# A nanobody against a Mucoromycota PH domain-like protein

A tryptophan on a strand of the target, a PH domain-like protein from Mucoromycota, marks a site that mixes aromatic and charged side chains. Every structure and every change in binding described here is computed, and none is measured in a laboratory.

Target sequence: MDPTARKAVNLNVLRRHDQNIVEIIDSSSYVVVYKFDKGAWTKKGVEGTLFVFKRCVQPVYGFIVMNRLGIDNFMAPLTDGMELEFKDEYIIYRTTDDDDIHGIWVFETKDRERIGKTLLE

Starting nanobody: QWQLVESGGGLVQAGGSLRLSCTASGFTSDIILLGWYRQTAGNEREWVAFIGDSGYIGYADSVKGRFTISRDNAKNTVYLQMNSLKPEDTAVYYCAAVELVGRRFRRYWGQGTPVTVSS

Backbone model:
């Protein structure tokens, strides 16, 4: 399947979850979601393809991990109450209350660098 | 001390098959991913195939349908079955592991096993 057709199929899938999504900005083929608990990373049971998306309404940007292990995906809209940090091979996504800290391990290190630049914009 | 020991490389004619194996030992923390990268002279290593501790398997587009990765957890060994080999598959193939040690993800590499595919 050519890249343009694959992107269109993926966009349709994302729009089933959020009809306001209008564009896929970037992606990475394999990531694993961890939750920070008791001083360590523990698996959340979510892993698969990460998509960085653009929406037609606020919040305009976010990312989703389309879970291959179960039905629950990891949806990370970039609202005012959320913070991102980029360390080593992972993206840290947290709420302002700091009790809900997630680390997204990105298999391809070049993807982590590229996606980090995109999301900081 | 940790070890990643590869075997199974060699010389094969185009269209042939090879089976690579890699045995991991001596790791003190969870290995979350085992897989294969390859490198040609003058280029960066590129991933080929991997298997996660959940059982998820990924392949690079260039090898899909030709290569198969599998794991024997009892022997802590990962295999790469390479079929329908092409001259462009010629490379040094590296076993790779990713370990989660506390908060840090660490990548480890084997010494590499050369694969040459003649036309």
């Amino acid at each position: 399947m050519d890249p343009t057709a694959r992107k269109a199929v993926n966009l349709n899938v994302l729009r089933r979850h959020d009809q306001n999504i209008v564009e896929i900005i970037d992606s990475s083929s394999y990531v694993v979601v961890y939750k920070f608990d008791k001083g360590a990373w523990t698996k959340k049971g979510v892993e698969g393809t990460l998509f960085v998306f653009k929406r037609c309404v606020q919040p305009v940007y976010g990312f989703i991990v389309m879970n291959r292990l179960g039905i629950d995906n990891f949806m990370a809209p970039l609202t005012d109450g959320m913070e991102l940090e980029f360390k080593d091979e992972y993206i840290i996504y947290r709420t302002t209350d700091d009790d809900d800290i997630h680390g997204i391990w990105v298999f391809e290190t070049k993807d982590r660098e590229r996606i980090g630049k995109t999301l900081l914009e | 001390q940790w070890q990643l020991v590869e075997s199974g490389g060699g010389l094969v004619q185009a269209g042939g098959s090879l089976r690579l194996s890699c045995t991991a030992s001596g790791f003190t923390s969870d290995i979350i991913l085992l897989g294969w990268y390859r490198q040609t002279a003058g280029n960066e290593r590129e991933w080929v195939a991997f298997i996660g501790d959940s059982g998820y398997i990924g392949y690079a587009d260039s090898v899909k349908g030709r290569f198969t990765i599998s794991r024997d957890n009892a022997k802590n060994t990962v295999y790469l079955q390479m079929n329908s080999l092409k001259p462009e598959d010629t490379a040094v193939y590296y076993c790779a592991a990713v370990e989660l040690v506390g908060r840090r993800f660490r990548r480890y590499w084997g010494q590499g096993t050369p694969v040459t595919v003649s036309s």

Residues are numbered sequentially along each chain, without an antibody numbering scheme, and the tryptophan is target W105. Each variant is made from and compared with the incumbent, the best design so far.

## Around the target's aromatic strands

What happens when V98→T changes a binder CDR3 valine that rests against target W105?

Prediction: The variant is a far poorer predicted binder, with no reliable placement on the target. Threonine resembles valine in shape but trades a methyl for a hydroxyl, so the likely cost is polarity beside the tryptophan ring.

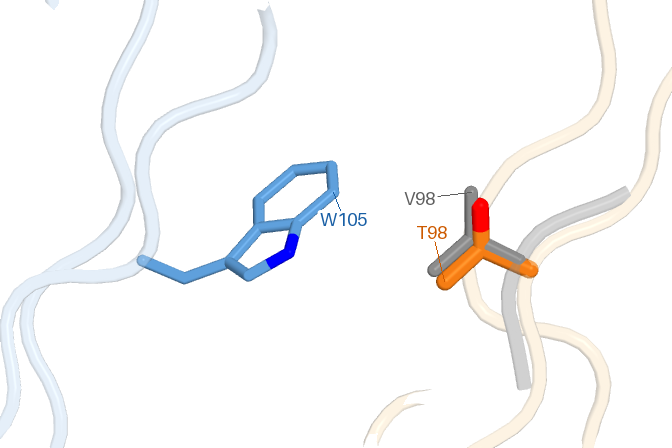
V98→T beside target W105, with the old side chain in gray, the new one in orange and the target in blue. Dashes in these pictures mark polar contacts in a single prediction; a bond that most other predictions lack is treated as absent in the text.

Binder L33 in CDR1 touches target W105 and F107, while binder R103 in CDR3 touches target F36 and makes a backbone hydrogen bond to W41. How do L33→D and R103→H fare together?

Prediction: They give a much poorer predicted binder, whose position is uncertain. Burying aspartate against aromatic rings is plausibly costly, but the pair does not show which mutation is responsible.

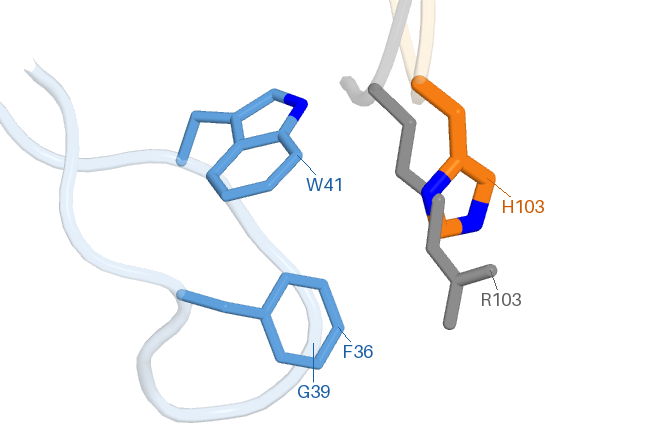
R103→H, laid onto the earlier design's pose, with target F36, G39 and W41.

What does R107→Y do, given that this binder CDR3 arginine forms a salt bridge with target E89 and a hydrogen bond to the backbone of target F107?

Prediction: The result is a far poorer predicted binder, and its contacts cannot be trusted. Tyrosine can donate a hydrogen bond but lacks the positive charge that probably suits the glutamate.

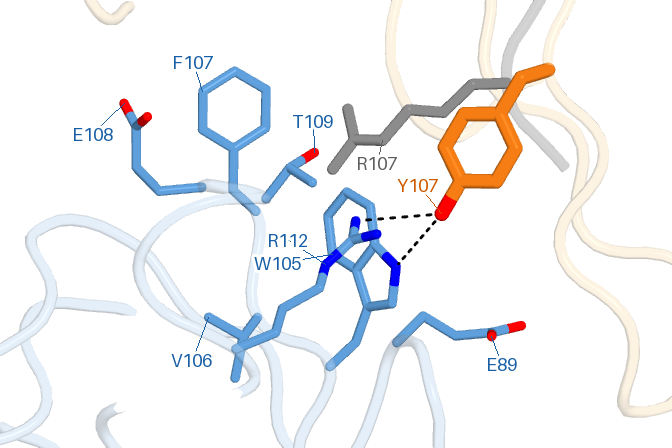
R107→Y with nearby target residues, including E89, V106 and F107.

In CDR2, binder D53 forms a salt bridge with target K43. What follows from D53→Y?

Prediction: This is a much poorer predicted binder, without a dependable pose. A small acid becomes a large neutral ring, so lost charge pairing, crowding or both may be to blame.

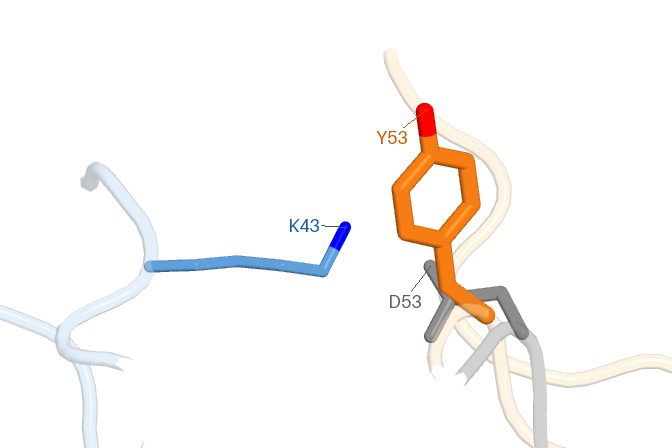
D53→Y beside target K43.

Binder F50, also in CDR2, lies against target Y30 and F107. What is the effect of adding a hydroxyl with F50→Y?

Prediction: The nanobody becomes a far poorer predicted binder, and no clear complex emerges. Since the ring survives, the result suggests little room for extra bulk or polarity among these aromatics.

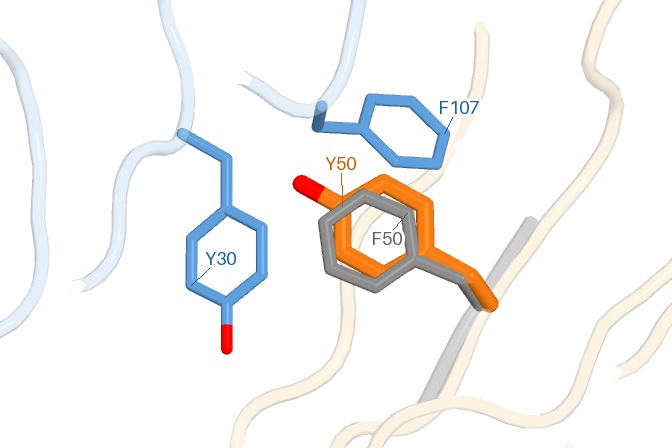
F50→Y with target Y30 and F107.

What if F105→V and R107→H come together in CDR3? Binder F105 nestles among target Y34, W41, Y90 and W105, while binder R107 bonds to target E89 and the F107 backbone.

Prediction: The double variant is a much poorer predicted binder and cannot be placed with confidence. Valine would fill less of the aromatic cluster, and histidine is shorter than arginine and mostly neutral. Either could account for the loss.

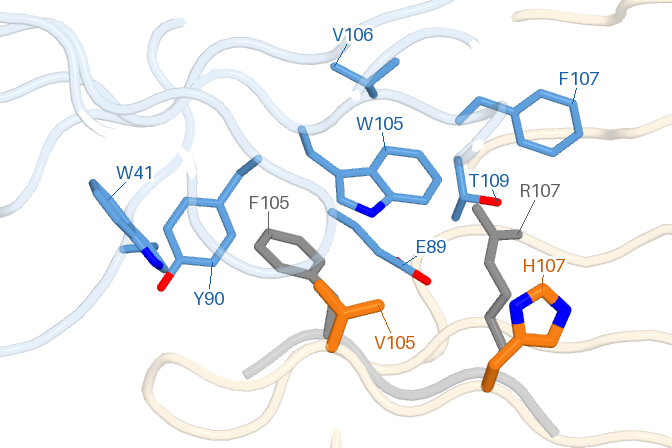
F105→V and R107→H, laid onto the earlier design's pose, with target residues including W41, E89, Y90 and W105.

How does F50→K fare, putting lysine where the binder's ring meets target Y30 and F107?

Prediction: It yields a far poorer predicted binder with an unresolved pose. Lysine can interact favorably with aromatic faces, but here a flexible, charged chain seems a poor substitute for a flat, nonpolar ring.

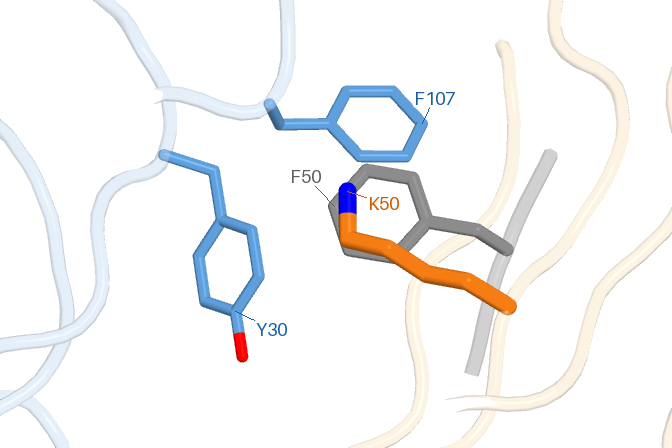
F50→K with target Y30 and F107.

## The CDR3 loop and the neighboring CDR contacts

The starting design is still the incumbent. What does R103→T do at the binder position that touches target F36 and makes a backbone hydrogen bond to W41?

Prediction: The variant is a far better predicted binder and becomes the incumbent. T103 sits against target F36, A40 and W41, with backbone hydrogen bonds to W41 and Y90. Binder G102 also gains a backbone-to-backbone hydrogen bond with target W41. The short, branched threonine probably lets the loop settle closer to the target's strand.

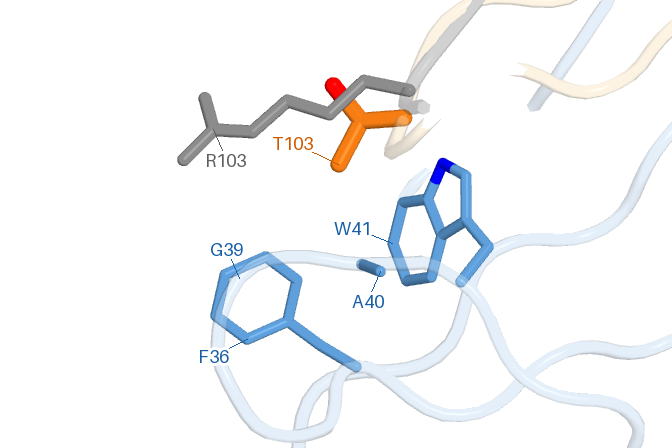
R103→T with target F36, G39, A40 and W41.

With T103 carried forward, what comes of I32→R, at a binder CDR1 isoleucine that leans on target W105?

Prediction: Arginine makes it a much poorer predicted binder. R32 lies near the like charge of target K43, and the tryptophan contact is gone. Binder T103 also loses its packing against target F36, and binder F105 against target W41. Lost nonpolar contact, compounded by repulsion, may shift the wider interface.

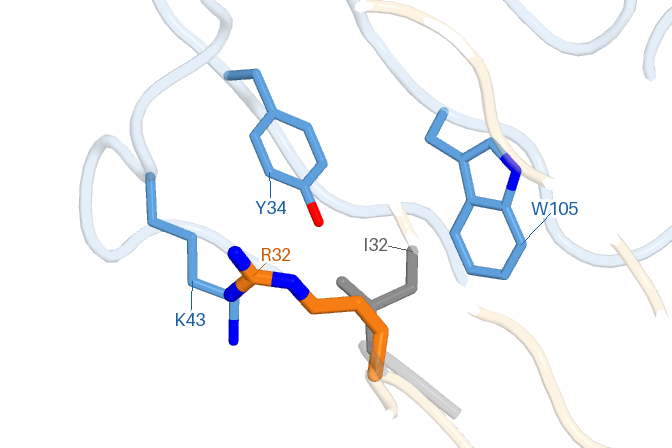
I32→R with target Y34, K43 and W105.

Binder L100 contacts target Y34 and W41, and the backbone of binder G102 bonds to that of W41. What happens with L100→M plus G102→I?

Prediction: The pair produces a far poorer predicted binder with no trustworthy pose. Isoleucine may forbid a loop shape open to glycine, or methionine may fit the rings less well, and the two effects cannot be separated.

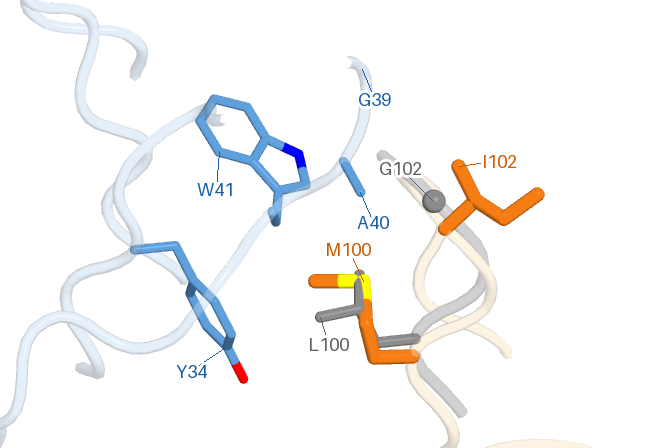
L100→M and G102→I with target Y34, G39, A40 and W41.

In the incumbent, binder R107 lies along target E89, pairs with its charge and bonds to the target F107 backbone. How does R107→N compare?

Prediction: It is a much poorer predicted binder, and its placement is doubtful. Asparagine is polar but short and neutral, which suggests that hydrogen bonding ability is not enough without arginine's reach and charge.

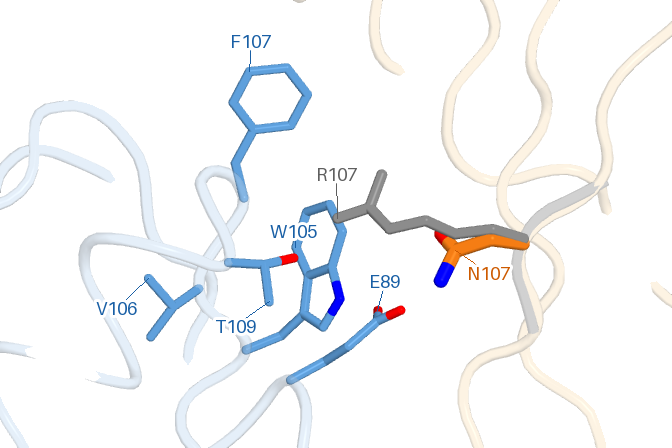
R107→N, laid onto the earlier design's pose, with target residues including E89 and F107.

Binder Y56 in CDR2 rests on target Y30 and R68. What happens when Y56→R accompanies R107→M, at the binder arginine that engages target E89 and the F107 backbone?

Prediction: Together they make a far poorer predicted binder, leaving no reliable contacts to read. Methionine cannot form the salt bridge, and R56 would bring positive charge toward target R68. The other variants at binder position 107 suggest that losing that arginine could suffice.

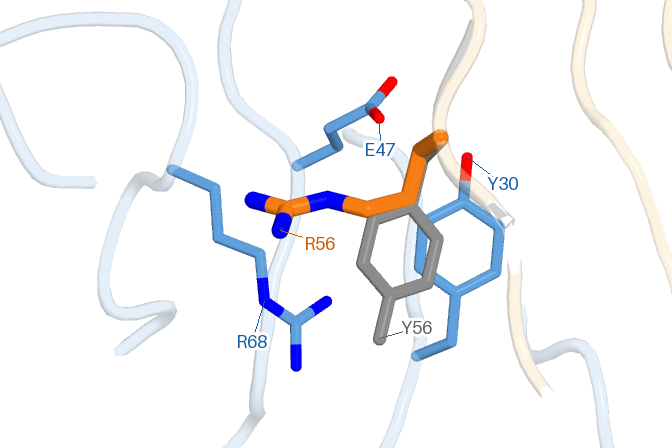
Y56→R, laid onto the earlier design's pose, with target Y30, E47 and R68.

What about I32→G, which removes the binder isoleucine's side chain from beside target W105?

Prediction: A much poorer predicted binder results, with no convincing pose. Glycine offers the ring no side chain and may loosen CDR1. Taken with the arginine variant, this points to a need for nonpolar bulk here.

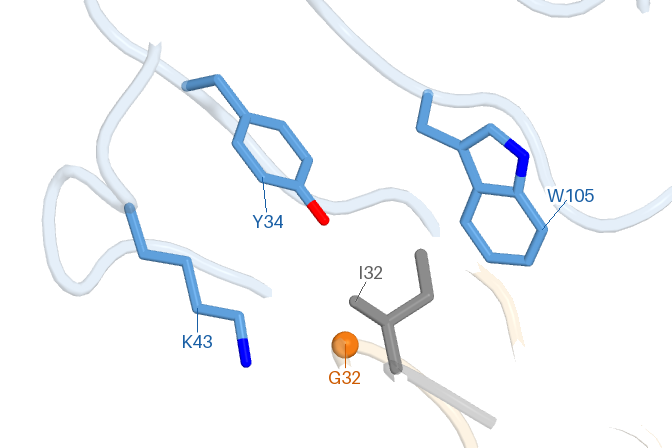
I32→G with target Y34, K43 and W105.

Binder V101 in CDR3 makes no lasting contact with the target. What does V101→S change?

Prediction: The variant is a better predicted binder and takes over as incumbent, carrying S101 with T103. Serine makes no consistent contact either, so the contacts do not explain the gain. A small polar residue may simply suit a position facing water.

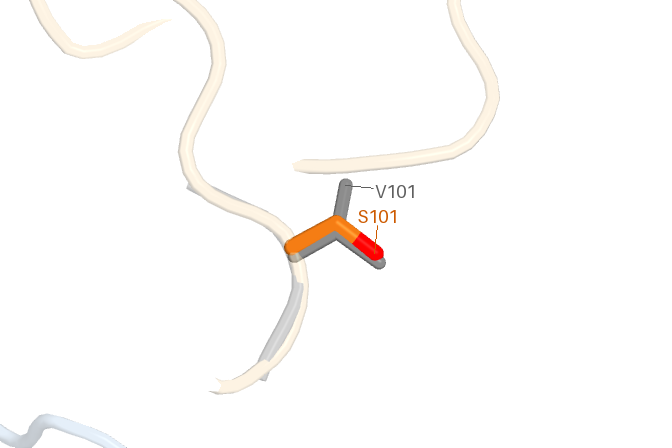
V101→S, with no target residue close enough to draw.

Binder T103 fits against target F36, A40 and W41 and makes backbone hydrogen bonds to W41 and Y90. How does T103→P fare?

Prediction: Proline gives a poorer predicted binder, so threonine stays. The backbone hydrogen bonds persist, but the packing at this position disappears, and binder S54 loses a contact with target L69. Threonine's side chain therefore seems to contribute a fit of its own, beyond being compact.

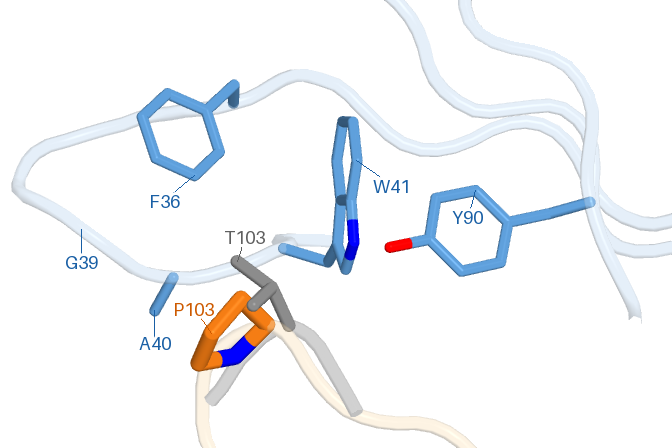
T103→P with target F36, G39, A40, W41 and Y90.

## CDR2, CDR1 and the base of CDR3

What does F50→R do where the binder's phenylalanine meets target Y30 and F107?

Prediction: The variant is a far poorer predicted binder that finds no definite position. Arginine has a flat group capable of stacking, but like tyrosine and lysine it adds polarity to a spot that appears to favor plain hydrocarbon.

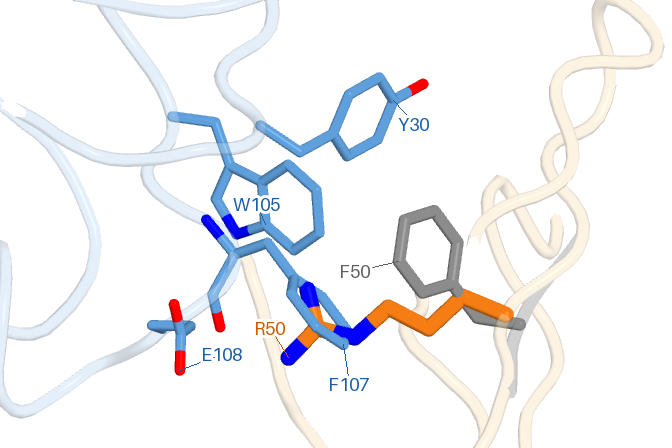
F50→R, laid onto the earlier design's pose, with target Y30, W105, F107 and E108.

Binder F50 touches target Y30 and F107, and binder F105 touches target Y34, W41, Y90 and W105. What comes of combining F50→W with F105→R?

Prediction: This combination is a much poorer predicted binder, with an uncertain interface. Tryptophan may be too large for the first site, and arginine would put charge inside the second. Neither mutation is tested alone, so the cause stays open.

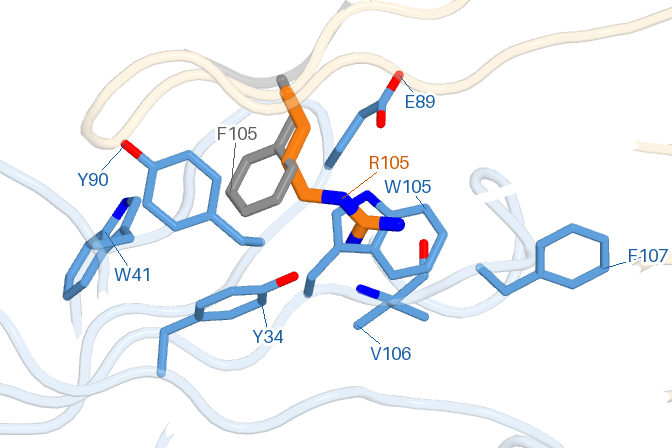
F105→R with target residues including Y34, W41, Y90 and W105.

Neither S29 nor L34 in the binder's CDR1 stays in contact with the target. What is the effect of S29→G with L34→M?

Prediction: The pair makes a better predicted binder, and both mutations join the incumbent. Neither new residue touches the target consistently, so the contacts offer no explanation. A change in how CDR1 presents I32 and L33 is possible, but neither mutation can be credited alone.

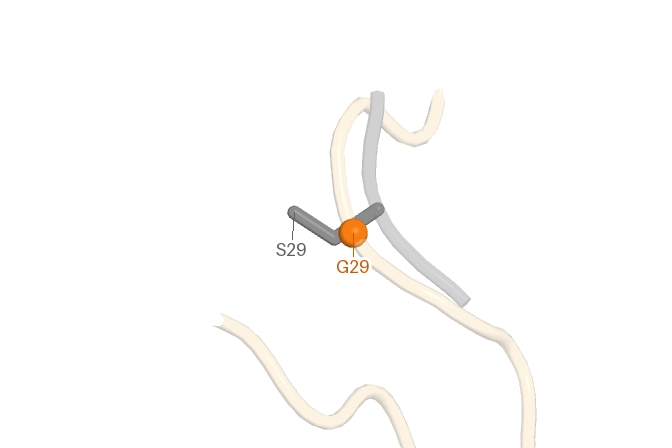
S29→G, with no target residue near enough to draw.

What happens when V98→G removes the binder valine's side chain from its place against target W105?

Prediction: The outcome is a far poorer predicted binder that lacks a credible pose. Glycine probably leaves a gap beside the ring. Together with the threonine variant, this suggests that the space needs a nonpolar filling.

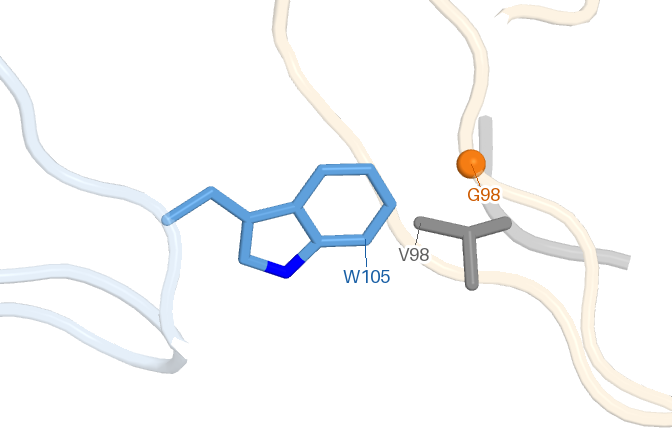
V98→G beside target W105.

## The whole interface

The best design overall carries S29→G, L34→M, V101→S and R103→T. It is a far better predicted binder than the start, and its interface is modelled with confidence.

Final nanobody: QWQLVESGGGLVQAGGSLRLSCTASGFTGDIILMGWYRQTAGNEREWVAFIGDSGYIGYADSVKGRFTISRDNAKNTVYLQMNSLKPEDTAVYYCAAVELSGTRFRRYWGQGTPVTVSS

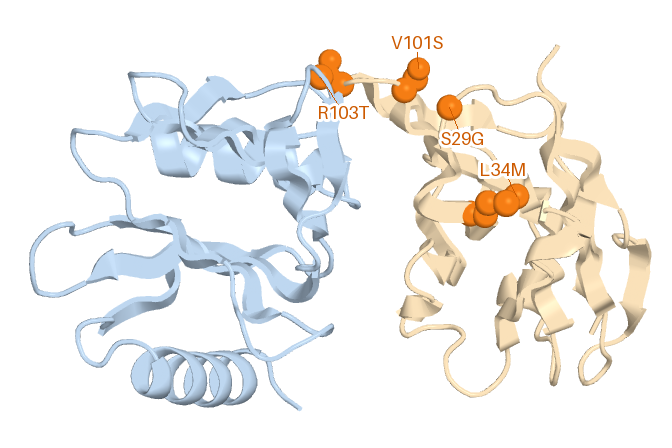
The whole final complex, with the target in pale blue, the binder in pale orange and side chains that differ from the start as orange spheres.

What does this target want from a binder?

The predictions favor a nonpolar cover for its aromatic rings. Binder I32, L33 and V98 supply aliphatic side chains around target W105, and binder L100 covers target Y34 and W41. Phenylalanine is favored at binder position 50, against target Y30 and F107, and binder F105 fills the cluster of target Y34, W41, Y90 and W105. Along target W41, the favored CDR3 has threonine at 103 beside glycine at 102, combining close packing with backbone hydrogen bonds.

Around this core, the predictions favor complementary charges: binder R107 with target E89, and binder D53 with target K43. Binder E44 also pairs with target K110, and binder W47, S54 and Y56 add contacts, though no variant isolates their worth.

The predictions argue against adding polarity or charge to the nonpolar core, trimming its side chains to glycine, giving up the tested salt bridges, or placing a positive residue near target K43. They leave more room for change at loop positions that do not touch the target.